# Tuning a minibinder against an archaeal RNA polymerase

Our target was a protein chain from archaeal DNA-directed RNA polymerase.

Target sequence: MNGGKKMYTLEVREDTIRIPAEYIREGQSLSQHVDRLAHQAFEGKFDDDDNFVIVTYDHEMIGRGRIIHGDGAIYQNVRFKAVLFRLDSNEIVDGAVSEVLEFGAFVQIGPLEGLLHKSQILEEPVQINQNEGKITGSRSGSQLSIADPLRSRVVTLSLNTHDPRSSKIGLTCKQPGLGAHEWLVNGGE

Starting binder: MSRRFRAFFRIIRRLEDFEPEARAELIRVILKEIENSDDDELSPEDKEELKEMVEEAAEELKELL

Modelled complex:
Amino acid sequence: MNGGKKMYTLEVREDTIRIPAEYIREGQSLSQHVDRLAHQAFEGKFDDDDNFVIVTYDHEMIGRGRIIHGDGAIYQNVRFKAVLFRLDSNEIVDGAVSEVLEFGAFVQIGPLEGLLHKSQILEEPVQINQNEGKITGSRSGSQLSIADPLRSRVVTLSLNTHDPRSSKIGLTCKQPGLGAHEWLVNGGE
Amino acid sequence: MSRRFRAFFRIIRRLEDFEPEARAELIRVILKEIENSDDDELSPEDKEELKEMVEEAAEELKELL
Repeated sequence: MNGGKKMYTLEVREDTIRIPAEYIREGQSLSQHVDRLAHQAFEGKFDDDDNFVIVTYDHEMIGRGRIIHGDGAIYQNVRFKAVLFRLDSNEIVDGAVSEVLEFGAFVQIGPLEGLLHKSQILEEPVQINQNEGKITGSRSGSQLSIADPLRSRVVTLSLNTHDPRSSKIGLTCKQPGLGAHEWLVNGGE
Repeated sequence: MSRRFRAFFRIIRRLEDFEPEARAELIRVILKEIENSDDDELSPEDKEELKEMVEEAAEELKELL
């Protein structure tokens, strides 16, 4: 249906979970722990191909677990399905303002959050009212507020697979056809 | 609402980005997760909203197939 740009995909994956030895003592179903441990291990992180793993499901243990001495855990291969989100440099994306700050705005783009610095909002200086959650162009009077939908371009993309919160996603609206949807309806820029 | 359920709301709003077979699978998964949820993960109000969205998506998919 969507003819070439798929930000969301679904794939089958195989990877390894760590099962603490104390979980084996409980008399609980091992599959109950596998699901939760897989969610903890894989969800909310970038994979080796820079996909963001949104959710995982249908986890199946494959083969025997391996015990690593000194760790007190079983390392178990699992096969599962994952919903993935892909964001690429120079991509035009739709999002919504999640927060207004002194230096600009955070923009929610699917499961991710990017920074729209105040210098990247309009081809003019902007005035930021953090208390009201509003940003106003000094010459045009164009406004951007919390929850407003907007179209932006990804200009910085630095992903951290070990600590997703350290990832940096930089956005710009300073190009024709970008900005708040309200600006674009009124004839663009 | 838990992170996983916020993710399910996002997925259902973008369901057309997936192939029909994947849509059917995701609908099944989300319904199962709703059934197994507690009120801390998904409030009764959000549960009804998500159920409604999923059921509408299921009807739309049924007409496509």

Every structure and outcome you will meet here was computed, and none was measured experimentally.

## Round 1

We began in the binder's first helix, with R to E at position 4 and D to E at position 17. Incorporating these mutations sharply reduced predicted affinity, so the starting design remained our reference, the best so far.

R4 had hydrogen-bonded to target H39 and formed a salt bridge with target E43, while D17 only grazed the target. The variant found no reliable pose. Charge repulsion from E43 was a plausible cause, though both mutations came together.

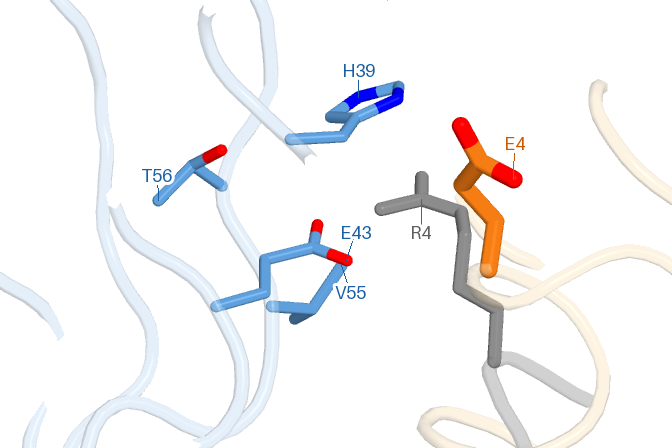
R to E at position 4 near target H39, E43, V55 and T56, with the old side chain gray, the new one orange and target residues blue. Each close-up shows one of several predicted models, with close polar atoms joined by dashes; the text counts only contacts that most of the models share.

## Round 2

Next we modeled R to S at position 4 and L to V at position 26, which appeared to impair binding severely.

The binder settled differently. Short S4 merely brushed target D58, without arginine's hold on H39 and E43. In the second helix, L26 had rested on target L10 and Y57, whereas V26 met Y8. Either shortening could have unseated the binder.

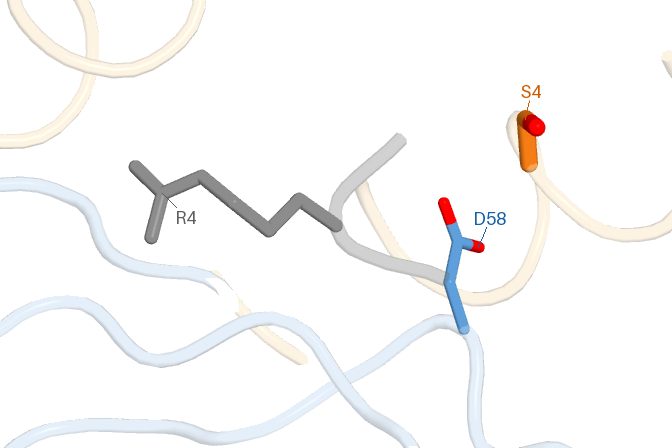
R to S at position 4 near target D58, with the old binder laid onto the new pose.

## Round 3

Following A to E at position 22, predicted binding was enhanced, and this variant became the reference.

In the second helix, alanine had hardly reached target L10, but glutamate packed against it. Why would a charged residue suit a leucine? Probably because its methylene groups offered nonpolar contact while its tip could stay in water.

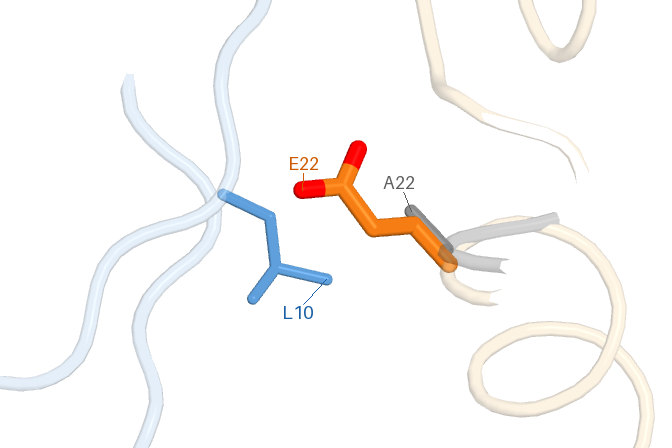
A to E at position 22 beside target L10.

## Round 4

Once R to M at position 14 was in the sequence, computed affinity was lower.

Both side chains lay against target Y8 from the binder's first helix, so the contacts did not explain the loss. We kept the reference.

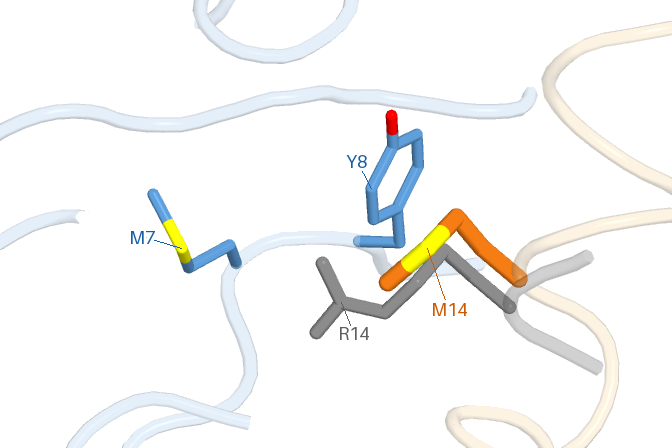
R to M at position 14 near target M7 and Y8.

## Round 5

Edited with A to S at position 7 and F to H at position 18, the binder was predicted to bind about as strongly. The reference stood.

S7, like alanine, skimmed target I54 and V55. In the binder's loop, the more polar H18 kept target Y8 and T9 but gave up phenylalanine's contacts with L10 and V83. Binder L26 also left L10. Perhaps new packing compensated: binder I11 reached target I54 and V55, and D17 reached K6.

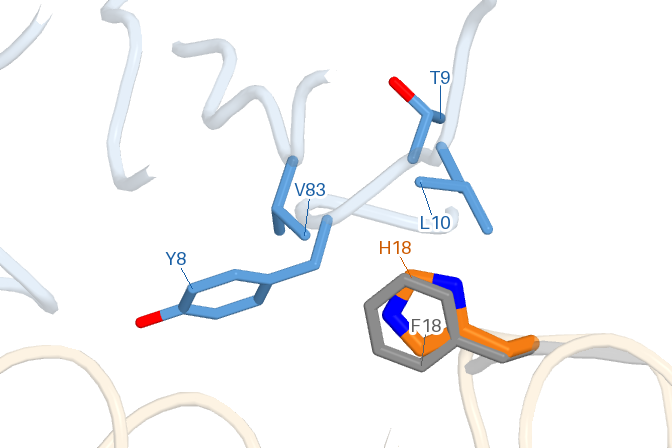
F to H at position 18 with target Y8, T9, L10 and V83.

## Round 6

With D to L at position 17 and E to D at position 25, expected affinity decreased steeply.

L17 gained packing on target Y8. In the second helix, D25 preserved glutamate's hydrogen bond to target Y57 and salt bridge with K81, but no longer packed on Y57. Binder R10 left target G110 and P111, and binder R28 neared the like-charged K81. Aspartate may have been too short, though this pair could not establish that.

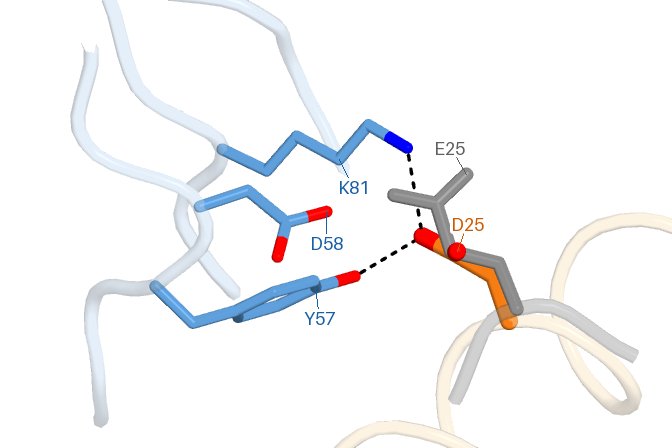
E to D at position 25 with target Y57, D58 and K81.

## Round 7

Incorporating E to M at position 25 greatly reduced predicted affinity.

Methionine still packed on target Y57 and K81, but offered neither the hydrogen bond nor the salt bridge. Those polar interactions apparently outweighed any cost of placing glutamate near the negative target D58.

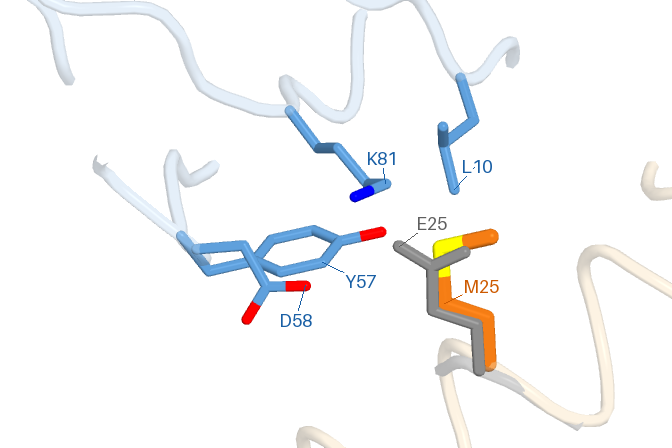
E to M at position 25 with target L10, Y57, D58 and K81.

## Round 8

Here we modeled L to F at position 26, and it appeared to impair binding badly.

The ring retained target L10 and Y57 and reached V83, while binder F18 lost L10 and V83. Those same losses had been tolerated in round 5, so crowding by the larger side chain was only a tentative explanation.

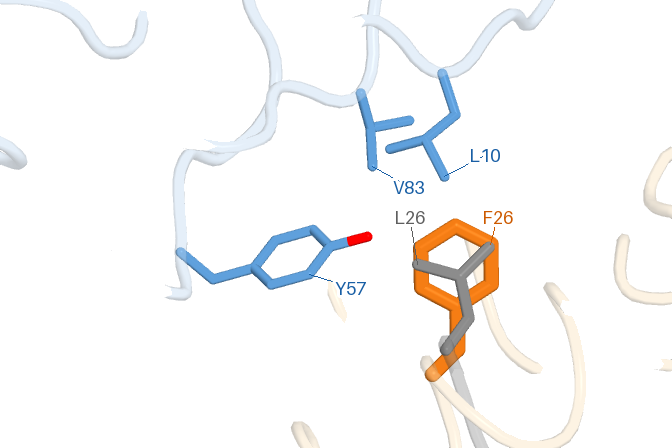
L to F at position 26 with target L10, Y57 and V83.

## Round 9

Following D to F at position 17, predicted binding was reduced.

Aspartate had only grazed target K6 and Y8, whereas phenylalanine packed on M7 and Y8. So more contact did not help, perhaps because this stretch, with its lysine and backbone groups, preferred a small polar neighbor.

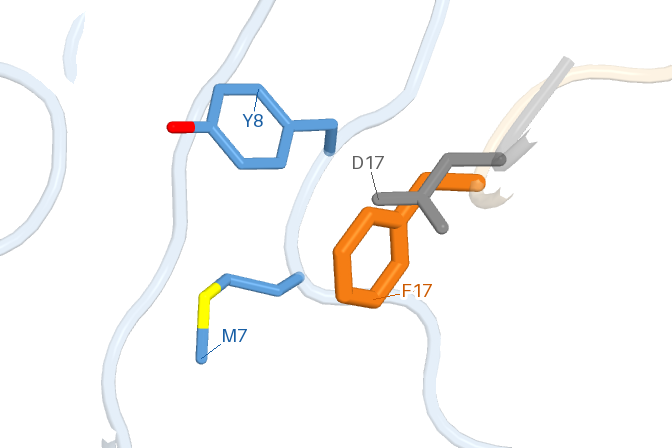
D to F at position 17 beside target M7 and Y8.

## Round 10

Once E to K at position 25 was in place, computed affinity was far lower.

Glutamate's bonds to target Y57 and K81 vanished, and lysine made no lasting contact. Target D58 might have welcomed a positive charge, but K81 presumably repelled it.

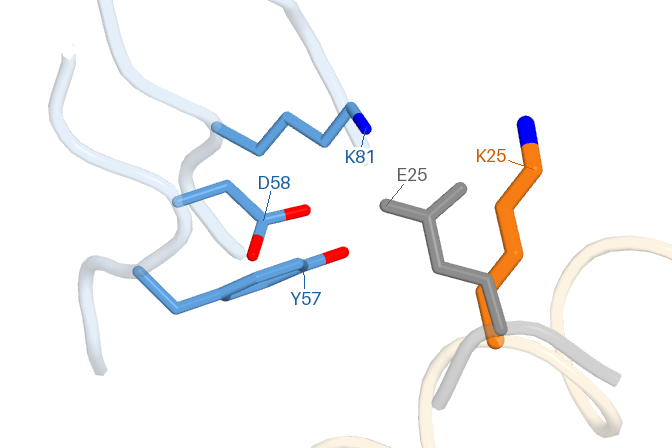
E to K at position 25 near target Y57, D58 and K81.

## Round 11

Given R to K at position 4 and F to I at position 8, the binder was predicted to bind much less strongly.

K4 kept the salt bridge with target E43 and touched V55, but lost H39. Along the same helix, I8 lost phenylalanine's packing on V55. The pose shifted, drawing binder I11 off target V83 and binder R10 from P111. Conserving charge and hydrophobicity was apparently insufficient without the original shapes.

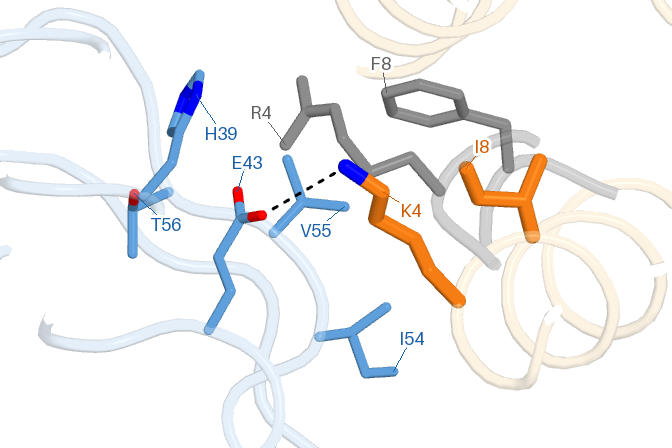
R to K at position 4 and F to I at position 8, with target H39, E43, I54, V55 and T56.

## Round 12

With L to Y at position 26 and V to F at position 29, expected affinity decreased drastically.

Both original residues had packed on target Y57 from the second helix, and the variant had no dependable pose. The added rings may have overfilled that space, although neither could be blamed alone.

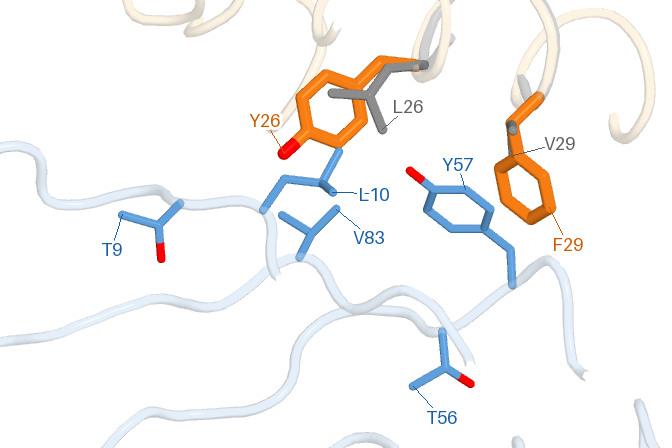
L to Y at position 26 and V to F at position 29, laid onto the earlier pose, with target T9, L10, T56, Y57 and V83.

## Round 13

Incorporating A to Q at position 7 did not appreciably alter predicted affinity, so the reference stayed.

The longer glutamine packed on target I54 and P111, while binder R10 lost P111 and G110, including its backbone hydrogen bond. Binder D17 gained packing on target Y8, and binder E22 a salt bridge with K6. The gains and losses seemed to cancel.

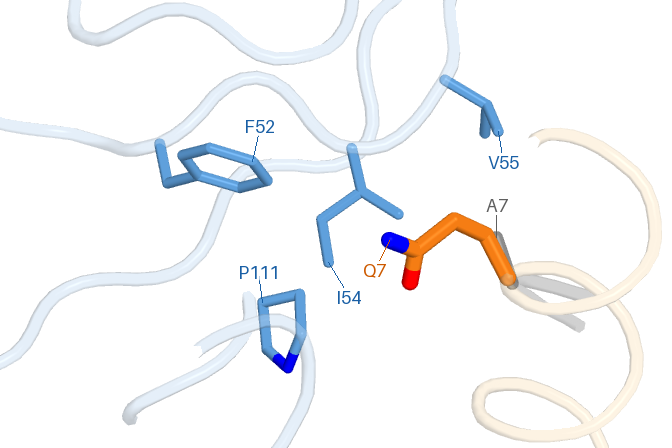
A to Q at position 7 with target F52, I54, V55 and P111.

## Round 14

We then modeled R to H at position 4 and V to Y at position 29, which appeared to impair binding.

H4 hydrogen-bonded to target E43 and touched V55, but lacked arginine's salt bridge and its contact with H39. Y29 packed on target Y57, as valine had. The weaker anchor was a likely culprit, though it was not tested alone.

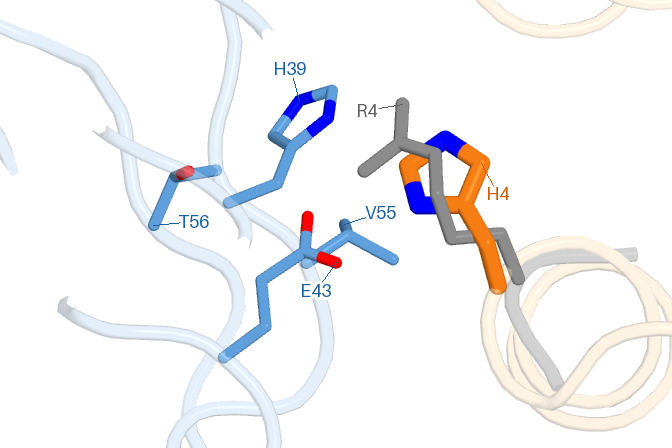
R to H at position 4 with target H39, E43, V55 and T56.

## Round 15

Following E to Y at position 19 and E to V at position 22, predicted binding was greatly reduced.

In the binder's loop, E19 had formed a salt bridge with target K6, while tyrosine found no stable partner. The shorter V22 scarcely reached target L10. Either loss could have mattered.

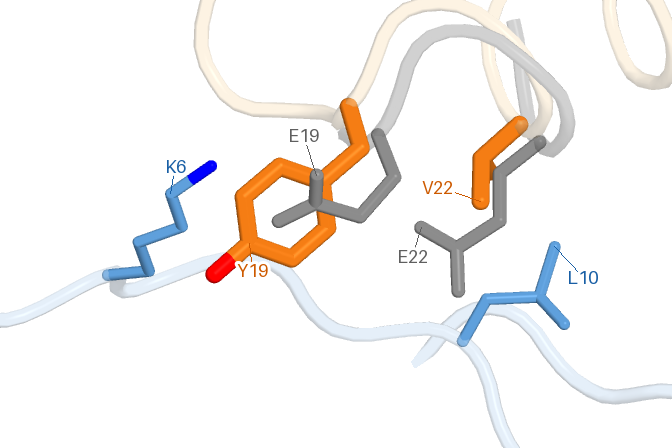
E to Y at position 19 and E to V at position 22, with target K6 and L10.

## Round 16

Once R to T at position 10 and R to G at position 14 were in the sequence, computed affinity was higher, giving us a new reference.

T10 lost arginine's hydrogen bond to the target G110 backbone, but kept packing on G110 and P111 and added Y8, which G14 now only brushed. Binder I11 gained target I54 and V55, and D17 gained K6, while L26 left L10. Smaller side chains may have let the first helix settle closer, but neither mutation could take sole credit.

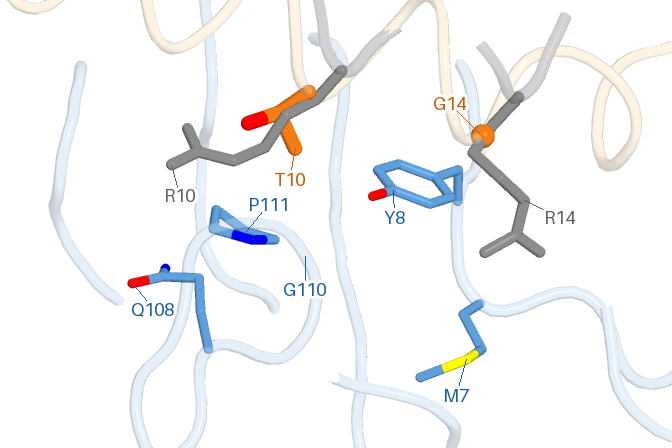
R to T at position 10 and R to G at position 14, with target M7, Y8, Q108, G110 and P111.

## What the target wanted

The best design carried T10, G14 and E22, and was predicted to outperform the start, with a confidently modeled interface.

Final binder: MSRRFRAFFTIIRGLEDFEPEERAELIRVILKEIENSDDDELSPEDKEELKEMVEEAAEELKELL

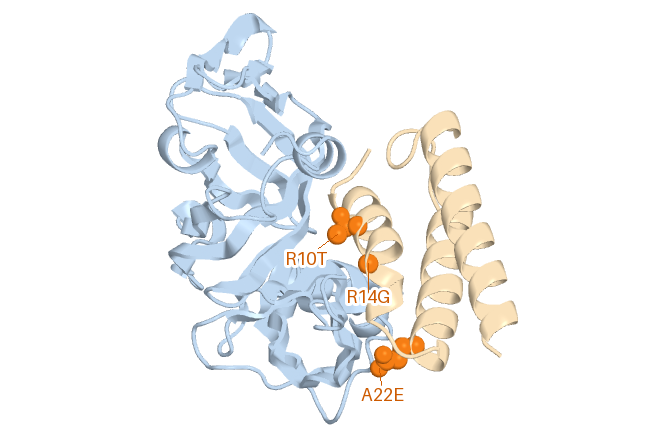
The final complex, with the target pale blue, the binder pale orange and side chains differing from the start as orange spheres.

So what did the predictions favor? First, polar anchors. Binder E25 paired with target Y57 and K81, and every replacement fared far worse. Binder R4 gripped target H39 and E43, although it was only ever changed in pairs. Binder R3 and E19 added salt bridges with target E43 and K6, and D17 ended up hydrogen-bonded to the backbone of target M7 and Y8.

Second, they favored well-fitted packing on the target's strands: binder F8 and I11 on V55, F18 across Y8, T9, L10 and V83, E22 on L10, and L26 and V29 on Y57. Small residues at binder positions 10 and 14 worked together, and position 7 was forgiving.

They argued against disturbing the anchors, placing methionine at binder position 14, or adding aromatic bulk at 17 or 26, even where it made more contact.